Target, a T9SS type A sorting domain-containing protein from a Poribacteria bacterium: MICIRECYCMQIKLAKVKPGETVRRDFLMKPECCGQEEVDVFELLDNYPEPSNPETWIPYKLPEDAEVTIRIYSATGQLVRTLNPGRQTAGAYIDKNKAAYWDGRNDEGSKVASGVYFYTLQAGKYTATRKMTLLK

Starting binder, a nanobody (VHH): EVQLVESGGGLVQPGGSLRLSCAASGGTFSSSIMGWFRQAPGKEREFVAAIFVKDGVPAYADSVKGRFTISADNSKNTAYLQMNSLKPEDTAVYYCAKSDLLNNYDWGQGTLVTVSS

Here is the predicted structure of the unmutated complex.
């Protein structure tokens, strides 16, 4: 199986092996990338559950490796929480073991009020924003 | 200094429509959250709608979903609230709010909306 995506799952040897000029190219294999869903576009998805009560997961898709930061703002624009998944490889972060997690608490560890929130994901040059509702 | 000027309030019959405007000056409009809140007599100020201006993502209180639409025009530094299917319980002073995402908040002086036959 050949994978030519940013995650470097598998490479084809490009060298010509017949008589004449021979050029060999060695490839770095990253087998973990070949087991992941391939993605071509950046996408921030709806959190689940929605409404959150109070915890929720924030799924996203990365077309290339990036440093990921998620900021959560209240309806009045107060920065409530910063989530730092850190350096992430290209792929889909959909399931609970991969998606970003928010427990409904601010950066100080206190439960935030029920209401409407915005979450913004930044991944290198990519950015997107969605809304969520928090219940208690 | 951020200044917010609301307009578009008035008297309207139930089922009618109004469009509120909030012109912002000062600060950066494109990297803000613009919002509408309302306060009826004897009640606390309540959230109506907000928009994350950069990405155009709106959010609404349950009581106005499907009837109200918030939007923003970066070229005019103005947020709008289109209010359709108005009900007497929508009667309130409507306040515009702007957040610069750095925990600085500004409020307008309010515009009165009265829904009455």
């Amino acid at each position: 199986m050949i994978c030519i995506r940013e995650c470097y799952c598998m490479q084809i040897k490009l060298a010509k092996v017949k008589p004449g000029e021979t050029v060999r190219r060695d490839f770095l294999m990253k087998p973990e990338c070949c087991g992941q869903e391939e993605v071509d576009v950046f996408e921030l998805l709806d959190n689940y559950p929605e409404p959150s009560n109070p915890e929720t997961w924030i799924p996203y898709k990365l077309p290339e490796d990036a440093e990921v930061t998620i900021r959560i703002y209240s309806a009045t624009g107060q920065l409530v929480r910063t989530l730092n998944p850190g350096r992430q490889t290209a792929g889909a972060y959909i399931d609970k073991n991969k998606a970003a997690y928010w427990d409904g608490r601010n950066d100080e560890g206190s439960k935030v009020a029920s209401g409407v929130y915005f979450y913004t994901l930044q991944a290198g040059k990519y950015t997107a924003t969605r809304k969520m509702t928090l219940l208690k | 200094e951020v200044q917010l000027v609301e307009s578009g309030g008035g008297l309207v019959q139930p089922g009618g429509s109004l469009r509120l405007s909030c012109a912002a000056s000062g600060g950066t409009f494109s990297s803000s959250i613009m919002g509408w809140f309302r306060q009826a007599p004897g009640k606390e100020r309540e959230f109506v709608a907000a928009i994350f201006v950069k990405d155009g993502v709106p959010a609404y209180a349950d009581s106005v979903k499907g009837r109200f639409t918030i939007s923003a025009d970066n070229s005019k530094n103005t947020a709008y609230l289109q209010m359709n299917s108005l009900k007497p319980e929508d009667t309130a002073v409507y306040y515009c709010a702007k957040s610069d995402l750095l925990n600085n908040y500004d409020w307008g002086q309010g515009t009165l909306v009265t829904v009455s036959s």

The site combines strand residues of the target (Y73, V116, F118, T120 and T127 to K131) with a loop running from S74 to Q78. Residues are numbered sequentially along each chain, not by an antibody scheme. All structures and outcomes here are computed: plausible predictions that no experiment has checked.

## Variant 1: N103T

Problem: Binder N103, in CDR3, hydrogen-bonds to the backbone of target L79. Is the N103T variant predicted to bind more strongly than the starting design?

Solution: No, more weakly. T103 finds no steady contact, and binder F52 loses touch with target Y73. The shorter threonine probably cannot reach L79. The starting design remains the current lead.

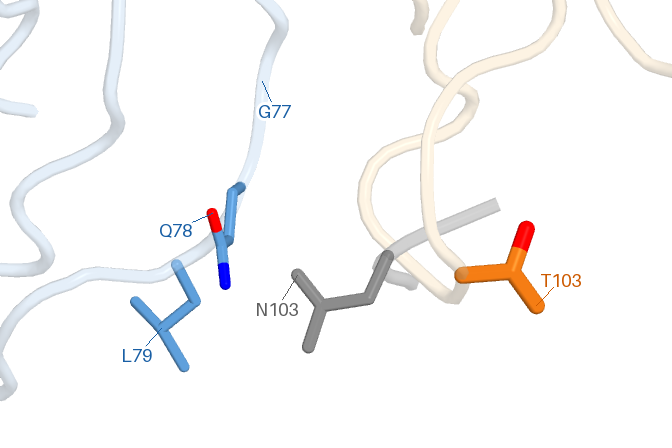
N103T near target G77, Q78 and L79, with the old side chain gray, the new one orange and target residues blue. Throughout, dashed lines are the polar contacts of just the one model drawn; some don't hold up in repeat predictions, and the text doesn't count them.

## Variant 2: A59R

Problem: Binder A59, in CDR2, rests against target F118 and K131. Would you expect A59R to help the binder engage the target?

Solution: No, it should greatly hinder engagement, and the variant cannot be placed reliably. Arginine likely crowds the spot and brings a positive charge beside K131.

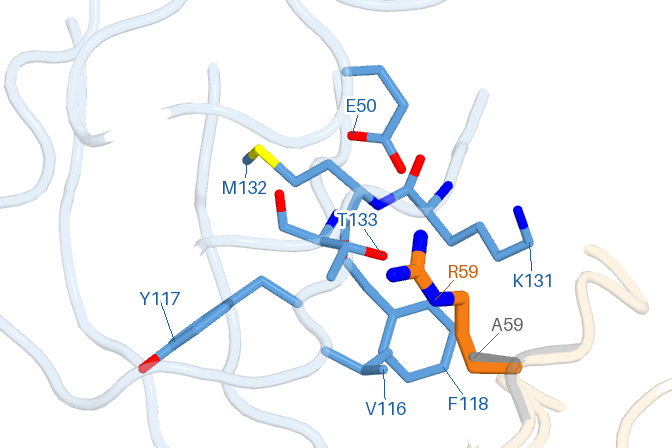
A59R laid onto the lead's pose, near target V116, F118 and K131.

## Variant 3: D55F

Problem: Binder D55, in CDR2, touches target T129 and hydrogen-bonds to it. Explain whether D55F gains or loses predicted affinity compared with the current lead.

Solution: It gains predicted affinity and becomes the current lead. F55 lies across target T120, T127, A128 and T129. Threonine and alanine both offer methyl groups, and covering them with a broad ring apparently outweighs the lost hydrogen bond.

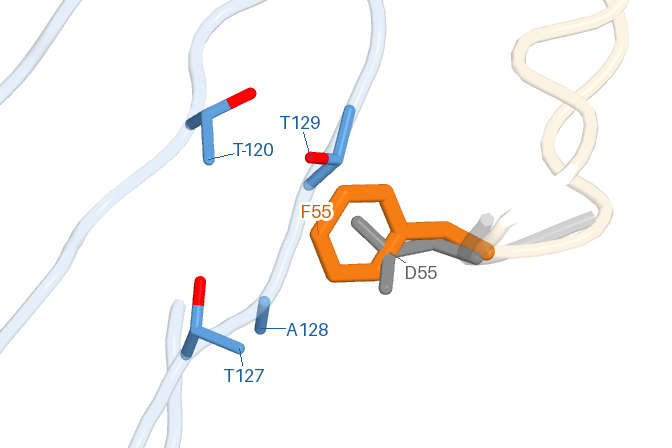
D55F with target T120, T127, A128 and T129.

## Variant 4: S99N

Problem: In the current lead, CDR3 residue S99 touches target G77 and hydrogen-bonds to the backbone of T76. Is the S99N variant a stronger predicted binder?

Solution: No, a weaker one, so serine stays. N99 keeps the hydrogen bond and touches both T76 and G77, but binder A59 loses contact with target K131. The larger side chain may shift the binder at a cost elsewhere.

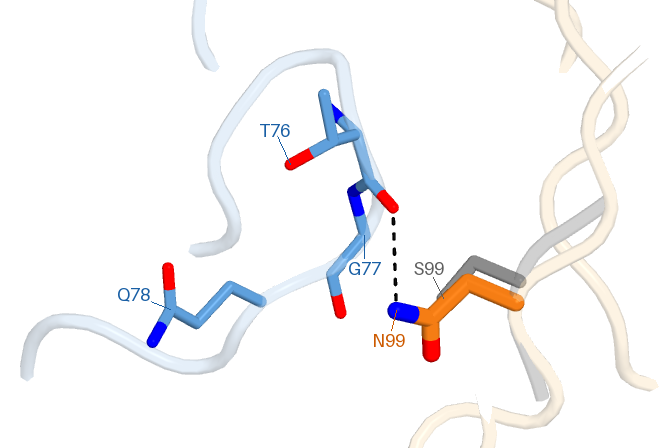
S99N with target T76, G77 and Q78.

## Variant 5: L101G

Problem: Binder L101, in CDR3, leans on target Y73 and G77. Would you expect L101G to aid engagement?

Solution: No, it should hinder it badly, and no dependable binding geometry emerges. Glycine removes the nonpolar side chain that meets Y73 and may also loosen CDR3.

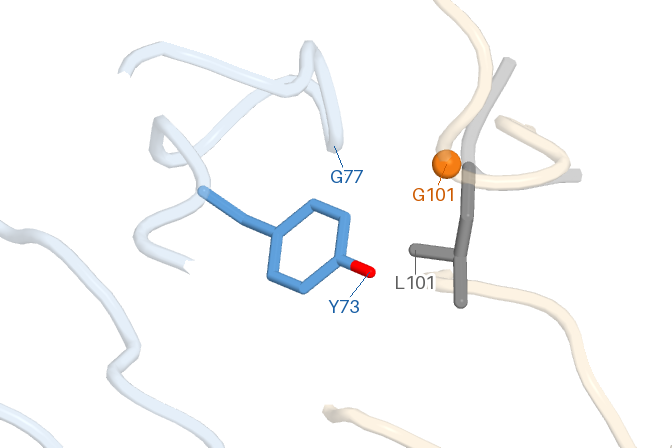
L101G with target Y73 and G77.

## Variant 6: I33F

Problem: Binder I33, in CDR1, contacts target G77 and F118. Explain whether I33F gains or loses modelled affinity.

Solution: It loses a great deal of modelled affinity, and its placement is uncertain. Phenylalanine is also hydrophobic, but its rigid ring is probably too large for the space isoleucine fills.

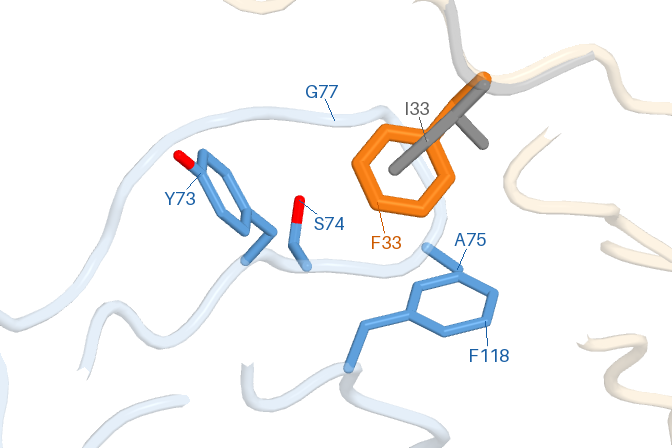
I33F laid onto the lead's pose, near target Y73, G77 and F118.

## Variant 7: S99L

Problem: Binder S99 sits against target G77, hydrogen-bonded to the T76 backbone. Is S99L predicted to bind more strongly than the current lead?

Solution: No, far more weakly, with no trustworthy pose. Leucine's side chain cannot form hydrogen bonds, and it likely presses nonpolar bulk against the loop's polar backbone.

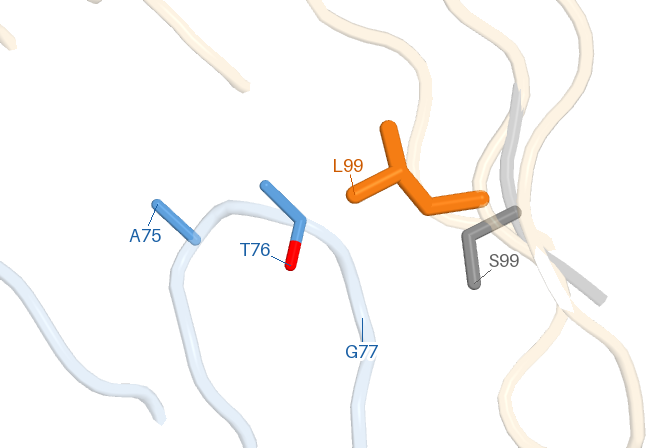
S99L laid onto the lead's pose, near target A75, T76 and G77.

## Variant 8: L101H

Problem: Binder L101 makes nonpolar contact with target Y73 and G77. Would you expect L101H to help the binder engage?

Solution: No, engagement should suffer greatly. Yet H101 touches Y73 and hydrogen-bonds to the G77 backbone, binder I33 gains contact with Y73, and binder N103 meets and hydrogen-bonds to target Q78. These contacts do not explain the result, though burying a polar ring in place of leucine may be costly.

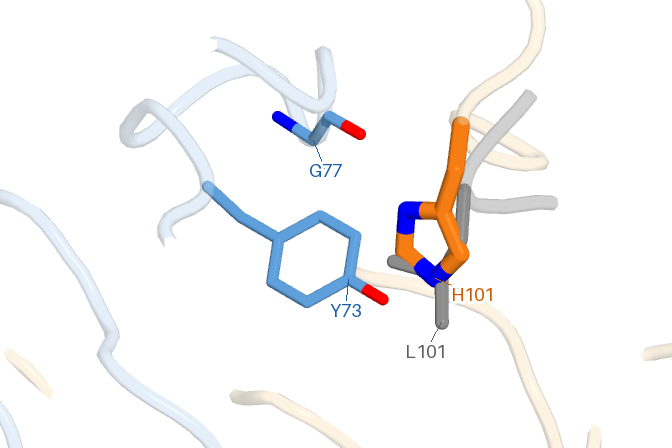
L101H with target Y73 and G77.

## Variant 9: S99R

Problem: Binder S99 puts a small hydroxyl-bearing side chain beside target T76 and G77. Explain whether S99R gains or loses predicted affinity.

Solution: Predicted affinity falls sharply, and the arrangement of the complex is unclear. Arginine can donate hydrogen bonds, but it is probably too long to fit so close to the loop.

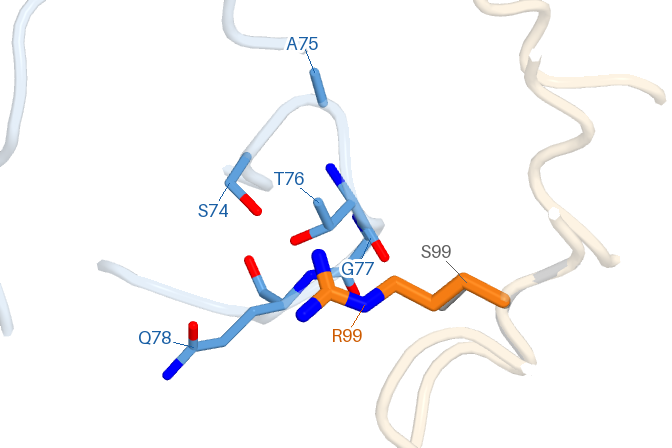
S99R laid onto the lead's pose, near the target loop from S74 to Q78.

## Variant 10: F52D

Problem: Binder F52, in CDR2, nestles against target Y73, F118 and T129. Is the F52D variant a stronger binder in the model?

Solution: No, it is modelled as far weaker and has no convincing pose. Aspartate removes the ring from an aromatic cluster and likely leaves a charge poorly solvated there.

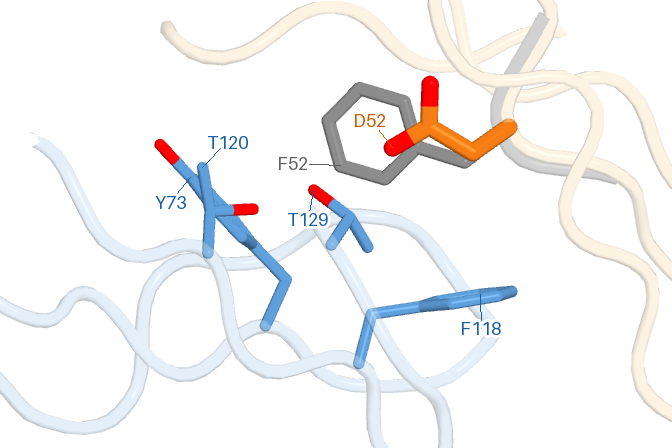
F52D laid onto the lead's pose, near target Y73, F118 and T129.

## Variant 11: S99D

Problem: Binder S99 hydrogen-bonds to the target T76 backbone and touches G77. Would you expect S99D to improve engagement?

Solution: No, it should be a major hindrance, and the binder's position is left in doubt. Aspartate is about the size of asparagine, which keeps a pose here, so charge is the likelier problem. A carboxylate also cannot donate hydrogen bonds to backbone carbonyls.

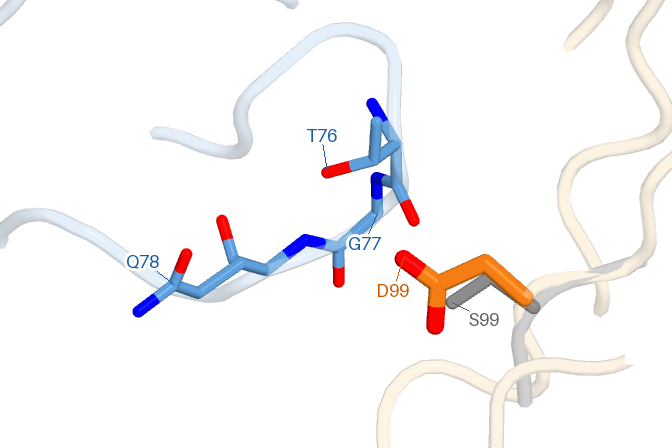
S99D laid onto the lead's pose, near target T76, G77 and Q78.

## Variant 12: F55I

Problem: Binder F55 covers target T120, T127, A128 and T129. Explain whether F55I gains or loses computed affinity.

Solution: It loses heavily in computed affinity and cannot be positioned with confidence. Hydrophobicity alone seems insufficient. Isoleucine lacks the flat ring, and its branching near the backbone may strain CDR2 in a way that neither phenylalanine nor the original aspartate does.

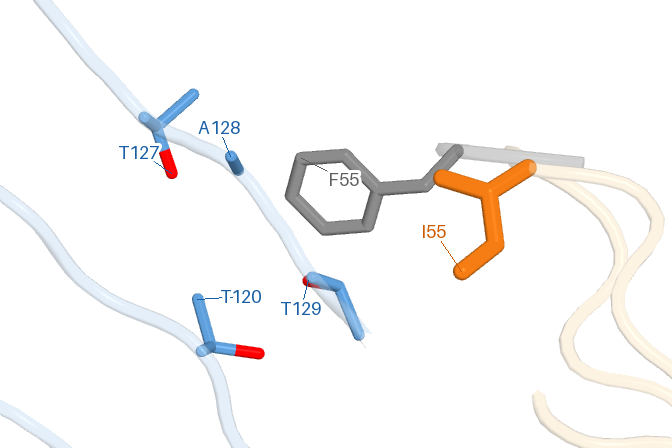
F55I with target T120, T127, A128 and T129.

## Variant 13: L101P

Problem: Binder L101 reaches from CDR3 to target Y73 and G77. Is L101P predicted to bind more strongly than the current lead?

Solution: No, much more weakly, and no reliable complex is found. Proline is nonpolar, but it has less reach than leucine and may bend the loop away from Y73.

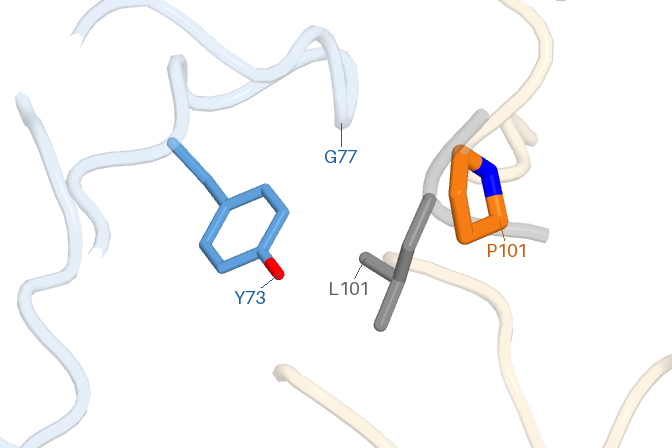
L101P with target Y73 and G77.

## Variant 14: V57L

Problem: Binder V57, in CDR2, sits against target F118, T129 and R130. Would you expect V57L to help engagement?

Solution: No, it should hinder it severely, with no well-defined pose. Leucine adds only one carbon, but it also moves the branch point outward, which may spoil a close fit against the strands.

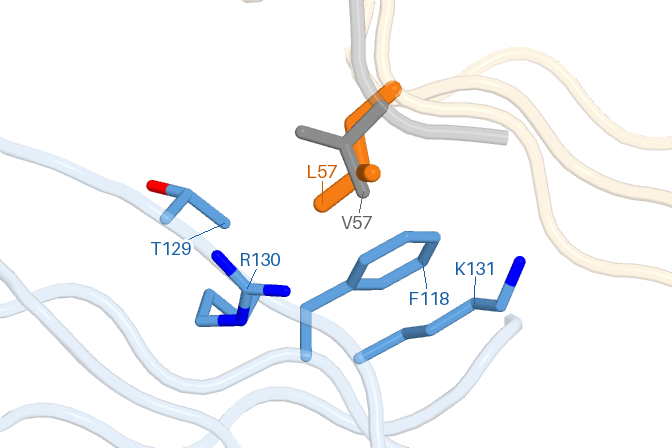
V57L with target F118, T129, R130 and K131.

## Variant 15: G56D

Problem: Binder G56, in CDR2, has no lasting contact with the target. Explain whether G56D gains or loses predicted affinity.

Solution: It gains predicted affinity and becomes the current lead, which now carries D55F and G56D. D56 makes no steady contact either, so contacts do not account for the gain. It may steady the turn that presents F55.

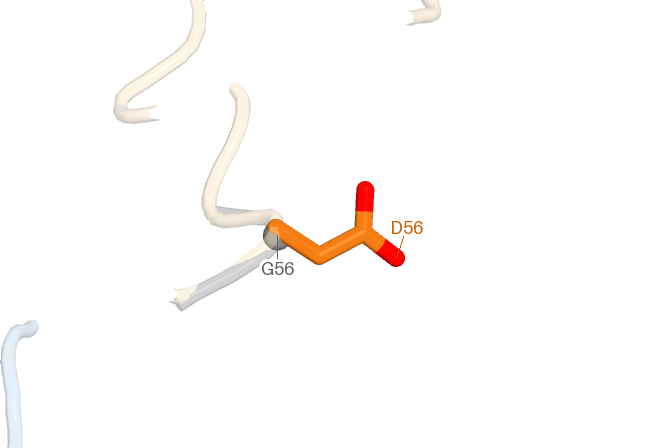
G56D, with no target residue close enough to be drawn.

## Variant 16: S99N and Y105P

Problem: In CDR3, binder S99 touches target G77 and hydrogen-bonds to the T76 backbone, while binder Y105 only grazes T76. Is the variant with S99N and Y105P a stronger predicted binder than the current lead?

Solution: Yes, a far stronger one, and both substitutions are carried forward. N99 touches T76 and G77 and hydrogen-bonds to the backbone of each, while P105 settles against T76 and Q78. Binder I33 gains contact with target Y73, binder F37 with target A75, and binder N104 hydrogen-bonds to target Q78.

S99N alone fares worse on an earlier lead, so context seems to matter: proline may shape CDR3 so that asparagine fits. Y105P is not tried alone, and neither substitution can take sole credit.

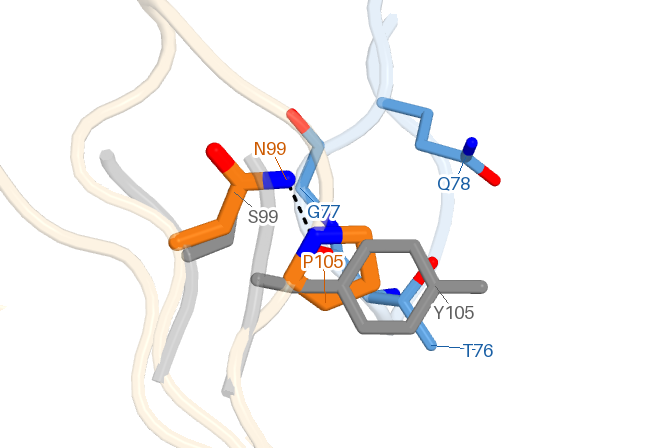
S99N and Y105P with target T76, G77 and Q78.

## Variant 17: F55I and P105S

Problem: Binder F55 spans target T120 and T127 to T129, and binder P105 meets target T76 and Q78. Would you expect F55I with P105S to help engagement?

Solution: No, the pair should hinder it greatly, and the pose is unresolved. F55I is very damaging by itself in an earlier lead and could explain this. Serine may relax CDR3, but its effect cannot be separated.

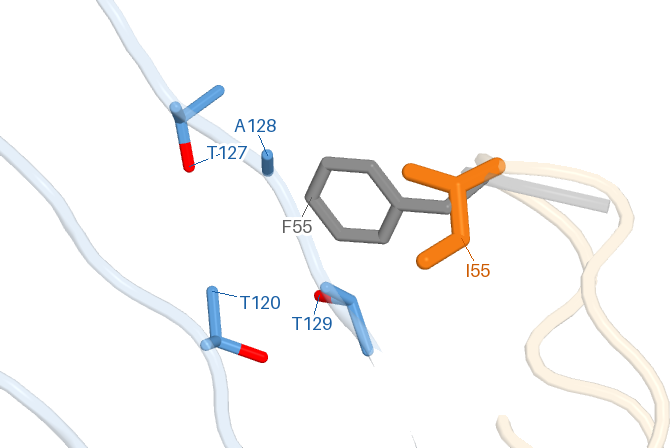
F55I laid onto the lead's pose, near target T120, T127, A128 and T129.

## Variant 18: F55L and A59E

Problem: Binder F55 rests on target T120 and T127 to T129, and binder A59 now touches target V116, F118 and K131. Explain whether F55L with A59E gains or loses modelled affinity.

Solution: Modelled affinity drops steeply, and no credible placement results. Leucine gives up the ring, while glutamate, although opposite in charge to K131, may crowd V116 and F118. Either or both could be responsible.

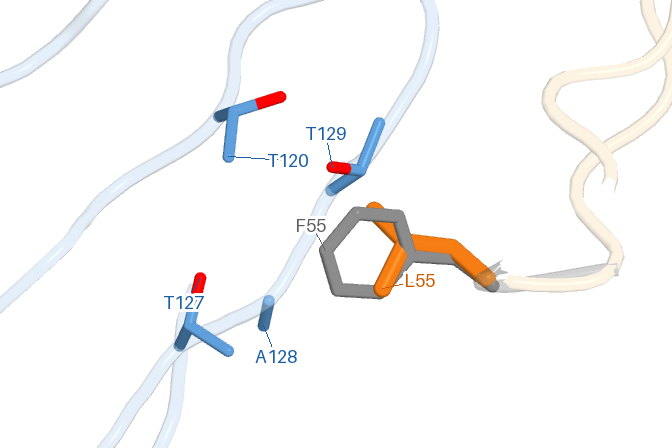
F55L laid onto the lead's pose, near target T120, T127, A128 and T129.

## The final design

The best design overall is variant 16, carrying D55F, G56D, S99N and Y105P: EVQLVESGGGLVQPGGSLRLSCAASGGTFSSSIMGWFRQAPGKEREFVAAIFVKFDVPAYADSVKGRFTISADNSKNTAYLQMNSLKPEDTAVYYCAKNDLLNNPDWGQGTLVTVSS

It is predicted to bind far better than the starting design, and its interface is modelled with confidence.

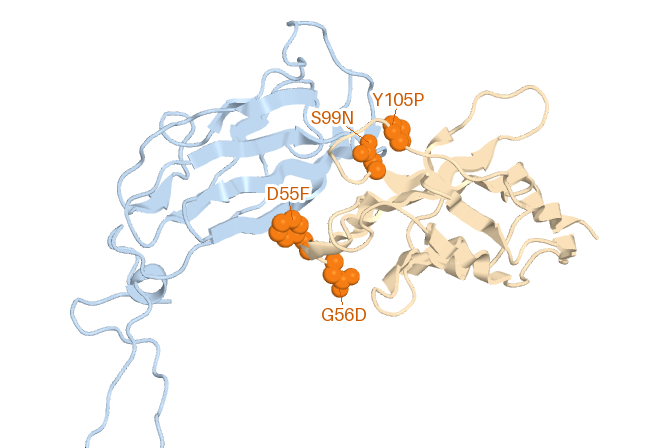
The whole final complex, with the target pale blue, the binder pale orange and side chains that differ from the start as orange spheres.

## What this target wants

The predictions favor closely fitted nonpolar side chains around target Y73 and F118. Binder I33, F52, V57 and L101 supply them, alongside A50 and a small A59. Next to this cluster, the flat ring of binder F55 suits the patch formed by target T120 and T127 to T129. Aspartate is preferred to glycine at binder position 56, despite making no steady contact.

At the target's S74 to Q78 loop, the predictions favor a compact, neutral hydrogen-bonding residue at binder position 99: serine with Y105 in the earlier leads, or, best, asparagine together with P105. Binder N104 hydrogen-bonds to target Q78. Framework residues F37, F47 and W107 add contacts with target A75, T76 and V116, though none is varied. Binder K65 lies near the like-charged target K131, a possible liability that remains untested.

The predictions argue against extra bulk at binder positions 33, 57 and 59, giving up the ring at 52 or 55, and glycine, histidine or proline at 101. They also disfavor leucine or charged residues at 99, and threonine at 103. Throughout, shape seems to matter as much as hydrophobicity, and added contacts do not guarantee a better prediction.